Edits to a minibinder against a Hypocreomycetidae death domain-containing protein

The target was a death domain-containing protein from Hypocreomycetidae.

Target sequence: MPPLPVNMREAAQAFSRILTDTNIEHAFIGGFALNLLGSNRETLDIDVEVAMDDANPNELRPHLVQLLREADQRFIISDLKLFFVPKNDQWELRVPIETLVRGMLGLPRRFSILRPGDGSIPILHPGVLILTKMKRSCQYIGSTRPQSVVKFNSDVRDIVYLLHWLQDHGKKIDFISYDAASPERLYEAVRQMRAHWAYRDDSTTVQMLDDVLEKSDKATIMSN

Starting binder sequence: MVRELRRILEDLYDNSSPEDFVDDARRAFGRFLDRYRDEMDPDELAEVVEFFLEYIRQFRRYFR

Here is the predicted structure of the unmutated complex.
């Protein structure tokens, strides 16, 4: 399995240290979070959810960018995008960083954190992270647009990896810690994904999902 | 006003396909402005517009 690139790990560590030192809650998500869990999926950028609440949302990126640049010169803005550029000004090793506002786009409103490896990088716990993937992927079920099919297949591969991870670690999908704005819609997303696999006769994935659902959550999903 | 717009956009996000969301959001924002423009000073209006644009930017990045 290819190791996580040193520049990506270094970028996440620097980012997290600065936000921690300034008391800004955050959690890494997306493909980078899966890489930290041991997935070999290719990841070209870092996604991070940041707790910059609704009081001043239009100041989110300028404030964050200023904070990062004042603390560490390796954080650079180019074409309105945030990058981390390692030592020696090697632009080709740049790491794109995309910040996401906590709770927007149906993202979790509360951070349940796992710190894999040496503990320096906080990710969303896989029991919550898997729900972010299902909430997005269910919206692409049945799409015939090529780019939507590619995104759906990528999300499904990530979800299956997370199902295995949850089984291997004796952990469950965690609807409560997600703290969704609409819990009913979150359950419906999982129900739609389960139905998708059942329709395709993928009994293995259905069983893996059922095994990592709490009894009460499984009952809620099956009651429709 | 930003809080009300956020509520509208989150509800719309849950009820739109990703392929249609940006167009649906633009229409919803247009209706929001028609309803509330006269209740906002220029600074409040700028905040609302900037929030909308940031919401769309985050959507496009997350659904890239």
């Amino acid at each position: 399995m290819p190791p996580l690139p040193v520049n990506m790990r270094e970028a996440a560590q620097a980012f997290s240290r600065i936000l921690t030192d300034t008391n800004i809650e955050h959690a890494f998500i997306g493909g980078f979070a899966l890489n930290l869990l041991g997935s070999n999926r290719e990841t070209l950028d870092i996604d991070v959810e940041v707790a910059m609440d609704d009081a001043n949302p239009n100041e989110l990126r300028p404030h964050l960018v200023q904070l990062l640049r004042e603390a560490d010169q390796r954080f650079i803005i180019s074409d309105l995008k945030l990058f981390f550029v390692p030592k020696n000004d090697q632009w080709e090793l740049r790491v794109p960083i995309e910040t996401l506002v906590r709770g927007m786009l149906g993202l979790p409103r509360r951070f349940s954190i796992l710190r894999p490896g040496d503990g320096s990088i906080p990710i969303l716990h896989p029991g919550v992270l898997i729900l972010t993937k299902m909430k997005r992927s269910c919206q692409y079920i049945g799409s015939t647009r090529p780019q939507s099919v590619v995104k759906f297949n990528s999300d499904v591969r990530d979800i299956v990896y997370l199902l295995h991870w949850l089984q291997d670690h004796g952990k469950k999908i965690d609807f409560i810690s997600y703290d969704a704005a609409s819990p009913e819609r979150l359950y419906e997303a999982v129900r739609q994904m389960r139905a998708h696999w059942a329709y395709r006769d993928d009994s293995t994935t259905v069983q893996m999902l059922d095994d990592v659902l709490e009894k009460s959550d499984k009952a809620t999903i099956m009651s429709n | 006003m930003v809080r009300e717009l956020r509520r509208i956009l989150e509800d719309l996000y849950d009820n739109s396909s990703p392929e249609d969301f940006v167009d649906d959001a633009r229409r919803a924002f247009g209706r929001f402005l028609d309803r509330y423009r006269d209740e906002m000073d220029p600074d409040e209006l700028a905040e609302v517009v900037e929030f909308f644009l940031e919401y769309i930017r985050q959507f496009r990045r997350y659904f890239r």

Nothing was measured at the bench, so every structure and outcome here is a computed prediction.

The first candidate was Asp14Glu + Tyr62Leu + Phe63Tyr, and the prediction was that it helped binding. On the binder's first helix, Glu14 kept the salt bridge to target Lys135 and added a backbone hydrogen bond with target Arg185. On the third helix, Leu62 stayed against target Leu100, Leu105 and Leu107, a natural setting for an aliphatic side chain, and stopped packing against target Arg136 while keeping a backbone hydrogen bond to it. Binder Tyr63 still lay against that arginine, but its backbone hydrogen bond moved from target Lys151 to Tyr140. No single edit could be credited, and all three went forward as the current lead.

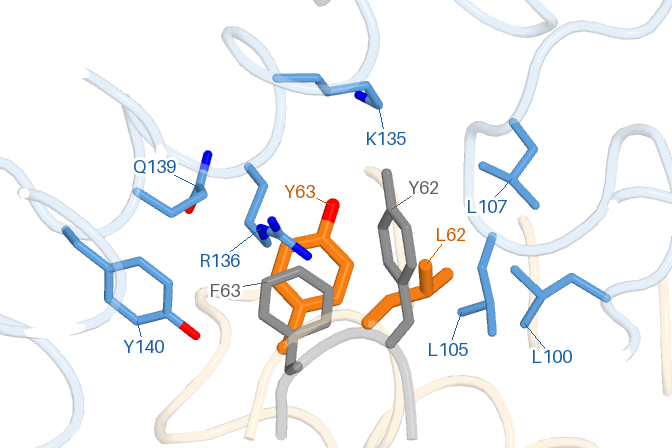
Tyr62Leu + Phe63Tyr near target Leu100, Leu105, Leu107, Arg136 and Tyr140, with old side chains in gray, new ones in orange and target residues in blue. Each close-up shows one of several predicted models, with close polar atoms joined by dashes; only those that persist from model to model count as bonds in the text.

Tyr13Glu + Glu14Asp + Phe51Ser seemed to hurt predicted binding badly. Binder Tyr13 had rested against target Leu105 and Lys135 and hydrogen bonded to the Leu105 backbone, whereas Glu13 made salt bridges to target Lys135 and Arg185. The shorter Asp14 paired with target Arg185 in place of Lys135. On the third helix, Ser51 gave up the phenylalanine's packing against target Pro57 and Met104. The new charge pairs probably could not replace the lost nonpolar contact, though the blame could not be divided among the edits. The current lead stayed.

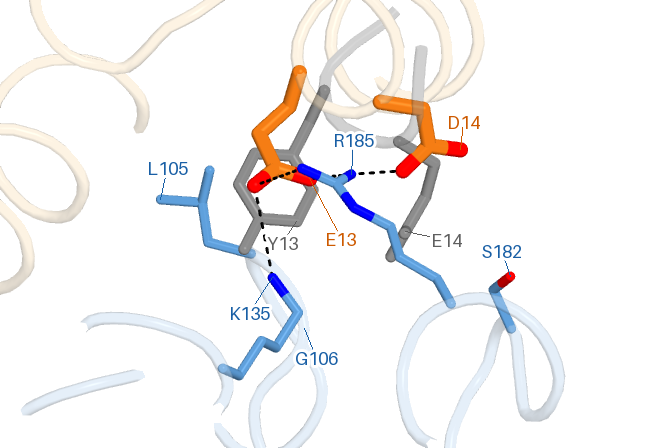
Tyr13Glu + Glu14Asp beside target Leu105, Lys135 and Arg185.

With Leu62Val, modelled binding worsened. Valine kept the backbone hydrogen bond to target Arg136 and the contact with target Leu100, but no longer reached Leu105 or Leu107. It is a carbon shorter than leucine and branches closer to the backbone, so it probably filled this hydrophobic patch less well. Leucine was retained.

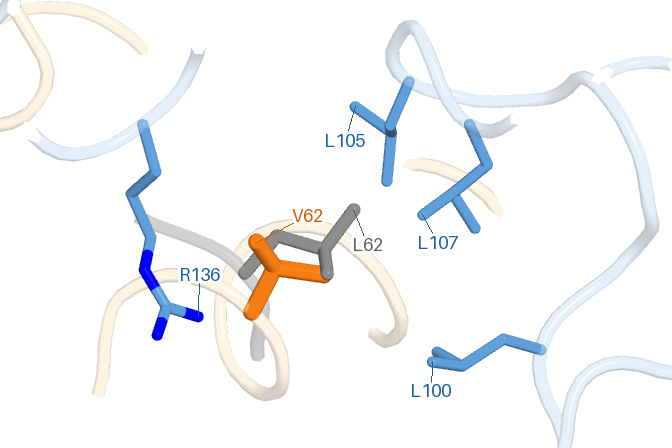
Leu62Val among target Leu100, Leu105, Leu107 and Arg136.

As far as predicted binding went, Glu19Val was neutral. Glu19, on the binder's second helix, had packed against target Arg145 and formed a salt bridge with it, while valine found no lasting partner. That suggested the pair contributed little, as is common when water competes for both charges. The edit was not carried forward.

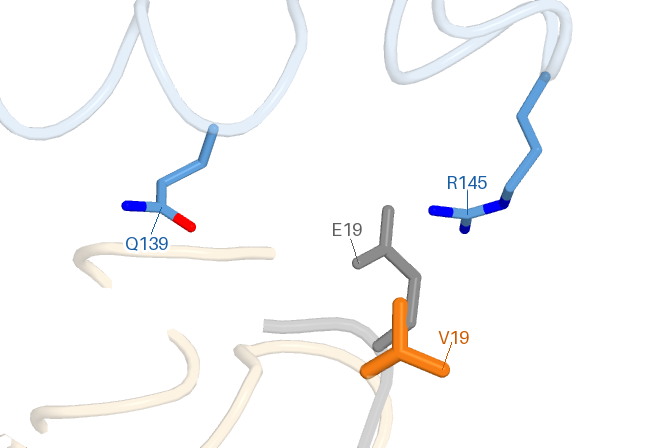
Glu19Val with target Gln139 and Arg145.

The computed binding call for Tyr63Ile was a loss. Near the end of the binder's third helix, the tyrosine had lain against target Arg136 and made a backbone hydrogen bond with target Tyr140. Isoleucine only grazed those residues and target Lys151. A flat ring can cover an arginine side chain in a way a compact, branched group cannot, which may explain the result. New hydrogen bonds elsewhere did not make up for it, and Tyr63 stayed.

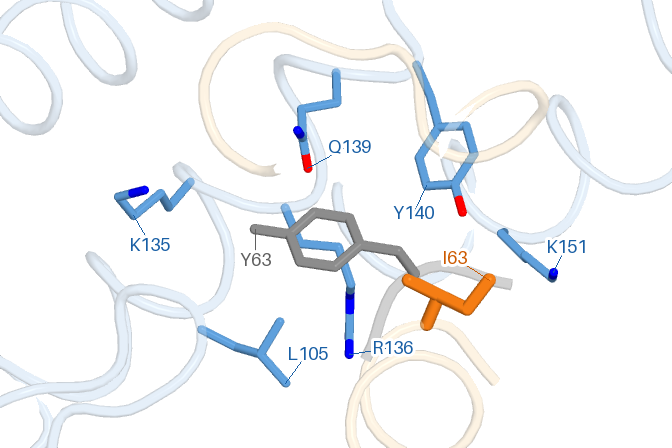
Tyr63Ile near target Arg136, Tyr140 and Lys151.

Gln58Trp was predicted to hurt binding. From the third helix, binder Gln58 had fitted against target Leu100, Met104 and Leu105 while hydrogen bonding to the backbone of target Val101. Tryptophan bonded to the target's Thr99 backbone instead and lost touch with Leu105 despite its greater size. The site appeared to suit a slim side chain with a polar tip, and the glutamine was kept.

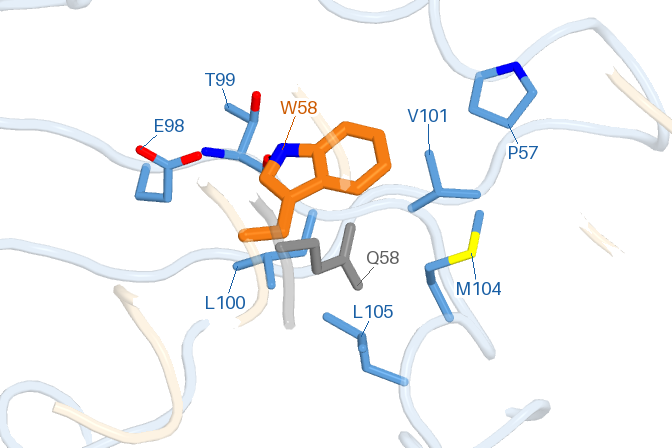
Gln58Trp beside target Thr99, Leu100, Val101, Met104 and Leu105.

Arg61Tyr seemed not to matter for modelled binding. Binder Arg61, also on the third helix, had formed salt bridges with target Asp45 and Asp47 and leaned on target Glu98 and Leu100. Tyrosine hydrogen bonded to the same aspartates, while binder Arg64 picked up a salt bridge to Asp45. Those replacements may have compensated, or the charge may never have counted for much. The current lead was unchanged.

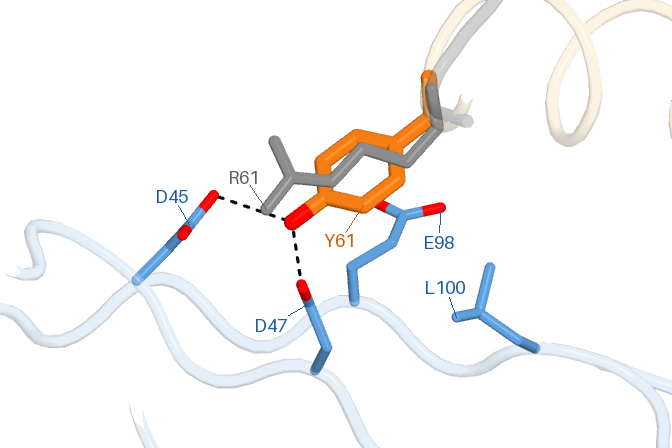
Arg61Tyr with target Asp45, Asp47, Glu98 and Leu100.

For Leu62Arg, the expected consequence was weaker binding. Of the target leucines, arginine contacted only Leu100, and it brought a positive charge close to target Arg136. Binder Gln58 also lost its contact with target Leu105. Poorer hydrophobic packing, as with valine, was a likely cause, perhaps compounded by repulsion. The edit was dropped.

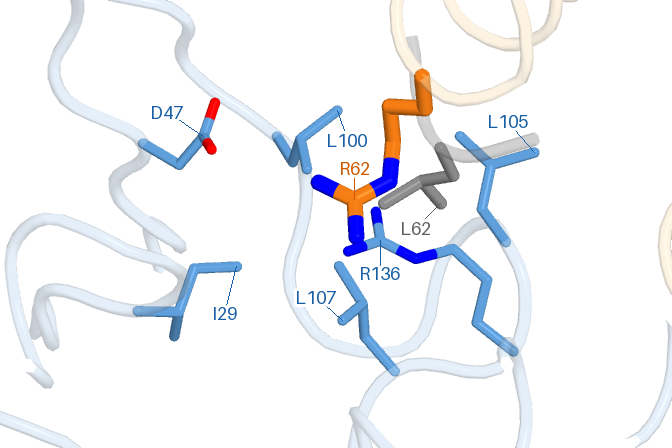
Leu62Arg among target Leu100, Leu105, Leu107 and Arg136.

In terms of computed binding, Arg61Lys was neutral. Lysine preserved the salt bridges to target Asp45 and Asp47 and the packing against target Glu98, giving up only the contact with target Leu100. This acidic patch seemed to accept either basic residue, and the current lead kept its arginine.

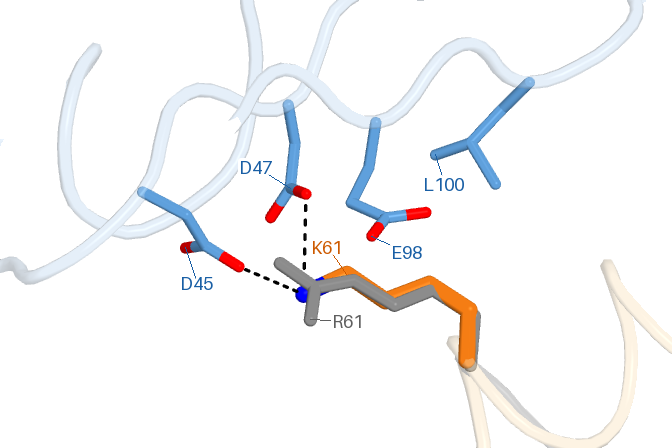
Arg61Lys with target Asp45, Asp47, Glu98 and Leu100.

The call for Tyr13Phe was a predicted gain in binding. Removing the hydroxyl cost the hydrogen bond to the backbone of target Leu105, and contact with target Lys135 dropped out in this prediction, but the ring still sat against Leu105. The contacts alone did not explain the gain. Possibly the hydroxyl had paid more to shed water than its hydrogen bond returned. Phe13 joined the current lead.

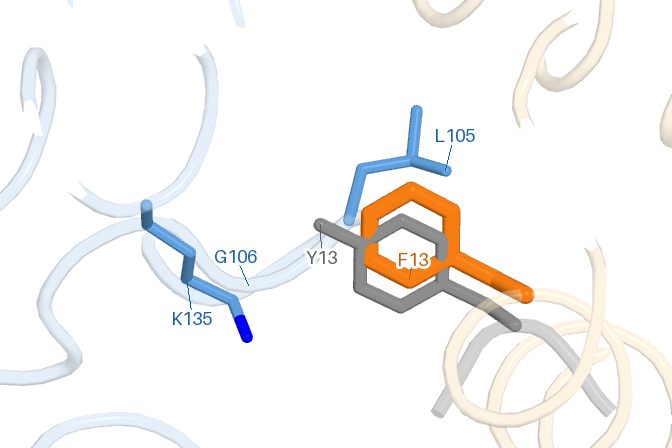
Tyr13Phe beside target Leu105, Gly106 and Lys135.

Glu50Ser looked binding-neutral in the prediction. Glu50, on the binder's third helix, had no consistent target partner at this stage, and serine merely brushed target Asn58. With little to lose or gain, the position appeared peripheral, and the edit was not kept.

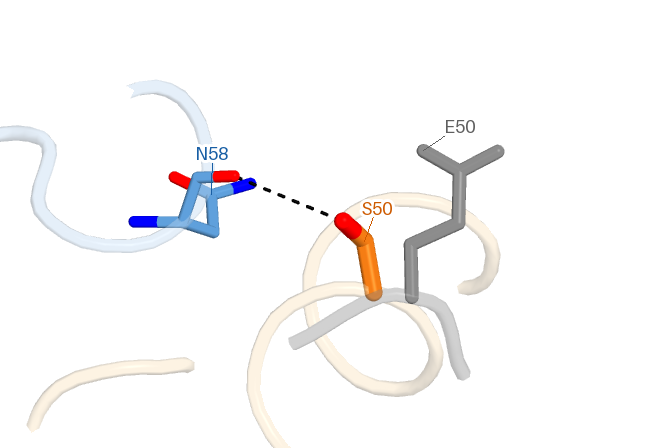
Glu50Ser near target Asn58.

Phe51Leu seemed to help computed binding. In the current lead the phenylalanine had rested on target Met104, whereas leucine settled against target Pro57. Nearby, binder Glu54 gained a salt bridge to the target's Arg61, and binder Glu54 and Gln58 both packed against target Val101, although binder Phe59 and Leu62 lost contact with target Leu105. The smaller hydrophobic residue may have let this stretch of the third helix seat more closely. This candidate became the current lead.

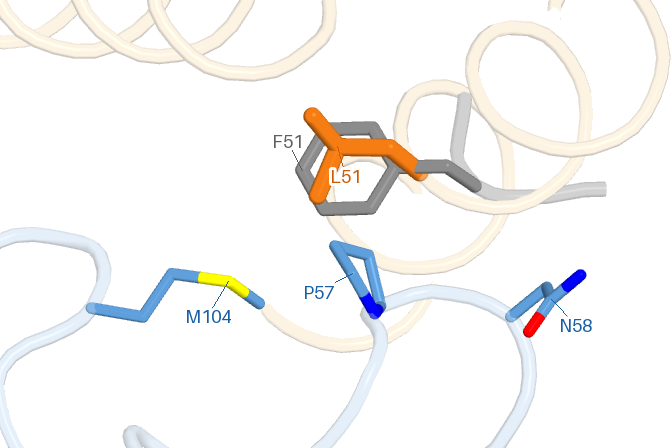
Phe51Leu with target Pro57, Asn58 and Met104.

With Glu10Val, predicted binding fell. Glu10, on the binder's first helix, had hydrogen bonded to the backbone of target Leu105. Valine has neither the reach nor the polar group for that, and it made no persistent contact. Losing the bond probably outweighed a new salt bridge between binder Arg6 and target Asp54, and Glu10 was retained.

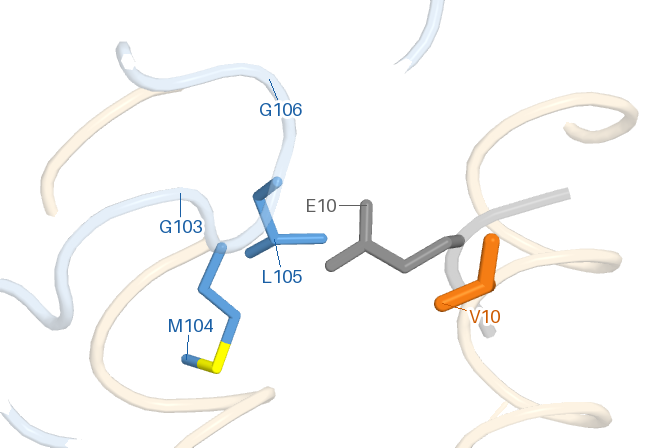
Glu10Val near target Gly103, Met104, Leu105 and Gly106.

As for modelled binding, Glu14Gly + Arg57Gln + Arg61Ala was neutral. The binder lost salt bridges from position 14 to target Lys135 and Arg185, from position 57 on the third helix to target Glu98, and from position 61 to target Asp45 and Asp47. In exchange, Gln57 removed a positive charge near the target's own Arg61, binder Leu62 regained target Leu105, and binder Tyr63 hydrogen bonded to target Gln139. Either these charge pairs were worth little or losses and gains cancelled, and the combined edit could not distinguish the two. The current lead stood.

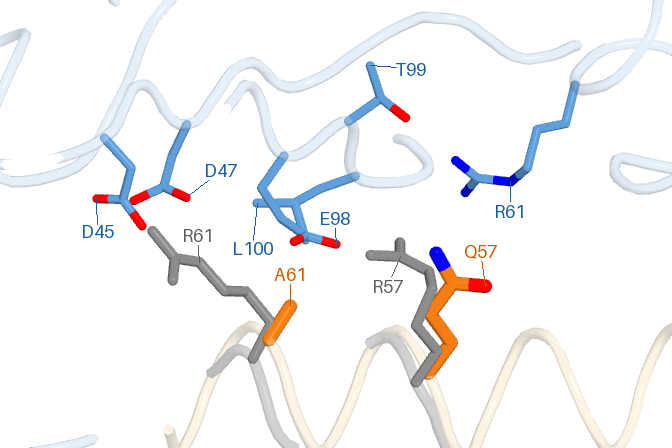
Arg57Gln + Arg61Ala on the binder, facing target Asp45, Asp47, Arg61 and Glu98.

The predicted binding call for Phe13Asn + Leu51Phe + Arg61Lys was a loss. The small, polar Asn13 hardly reached target Leu105, where the ring had packed. Phe51 still touched target Pro57, but binder Glu54 lost its contacts with target Arg61 and Val101, while Lys61 kept the salt bridges to target Asp45 and Asp47. Since the lysine had been neutral alone and Leu51Phe reversed an earlier gain, positions 13 and 51 were the likelier causes. None of these edits was kept.

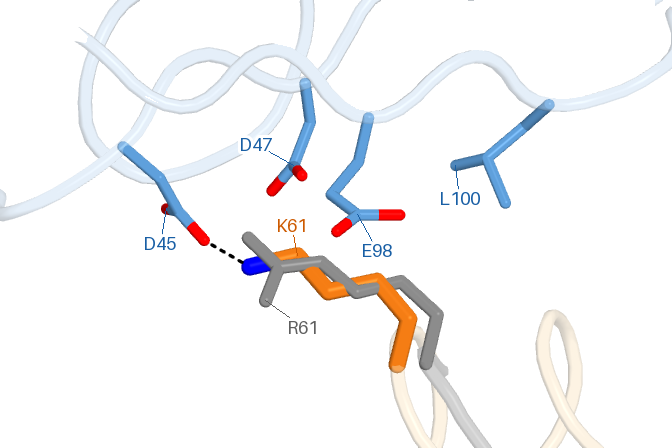
Arg61Lys beside target Asp45, Asp47, Glu98 and Leu100.

Tyr55Trp was predicted to hurt binding severely. On the binder's third helix, tryptophan lay against target Met104 and Leu105 just as tyrosine had, so its own contacts did not account for the drop. Elsewhere, binder Glu10 lost its hydrogen bond to the target's Leu105 backbone, and binder Glu50 and Leu51 came away from target Asn58 and Pro57. The larger ring may have shifted the binder enough to disturb contacts on both helices. Tyr55 stayed.

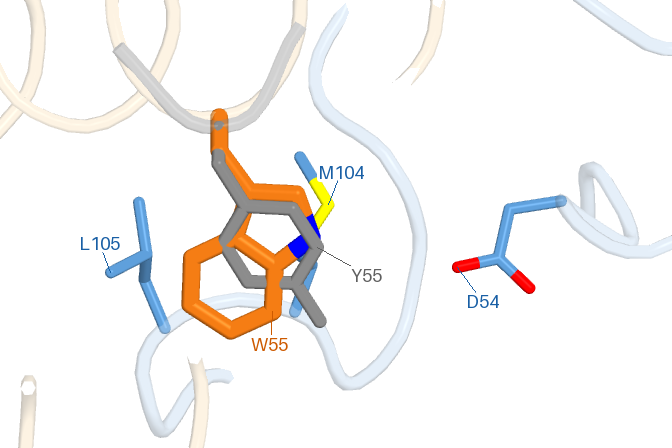
Tyr55Trp with target Asp54, Met104 and Leu105.

Glu50Asp seemed to make no real difference to predicted binding. Binder Glu50 by now rested against target Asn58, and the shorter acid did the same. Binder Glu54 lost its contacts with target Arg61 and Val101 without an evident penalty, a reason not to credit those contacts alone for the Phe51Leu gain. The edit was not adopted.

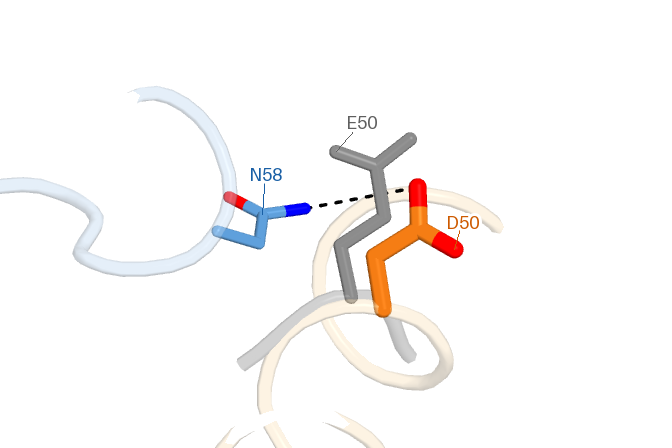
Glu50Asp next to target Asn58.

The best design overall was Tyr13Phe + Asp14Glu + Phe51Leu + Tyr62Leu + Phe63Tyr. It was predicted to bind far better than the starting binder, with a confidently modelled interface.

Final binder sequence: MVRELRRILEDLFENSSPEDFVDDARRAFGRFLDRYRDEMDPDELAEVVELFLEYIRQFRRLYR

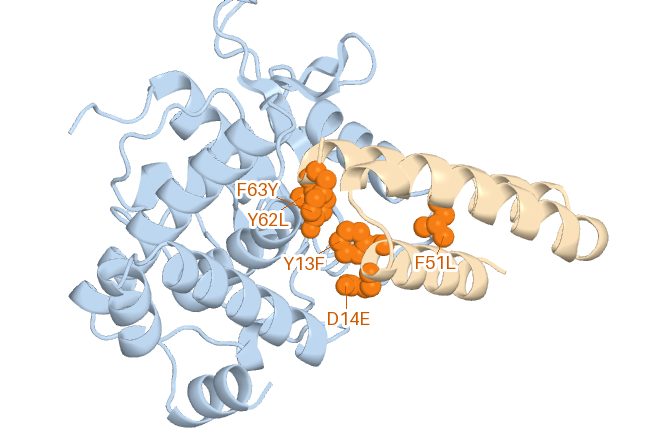
The whole final complex, with the target in pale blue, the binder in pale orange and the side chains that differ from the start as orange spheres.

Taken together, the predictions favored a binder that covered the target's hydrophobic stretch from Leu100 to Leu107 with closely sized side chains. On the binder, that meant phenylalanine at 13, tyrosine at 55 and leucine at 62, with Glu10 and Gln58 hydrogen bonding to the target backbone there. To either side, they favored leucine at binder position 51 against target Pro57 and an aromatic ring at 63 against target Arg136 and Tyr140. Binder positions 19, 50 and 61 tolerated the replacements tried, and the salt bridges from 14 and 57 were dispensable in one combined candidate.

The predictions argued against tryptophan at binder position 55 or 58, valine at 10 or 62, arginine at 62 and isoleucine at 63. Polar residues at 13 and 51 also looked worth avoiding, although they were tried only alongside other edits. On this target, modelled binding appeared to depend more on nonpolar fit and well-placed bonds to the backbone than on adding charge pairs.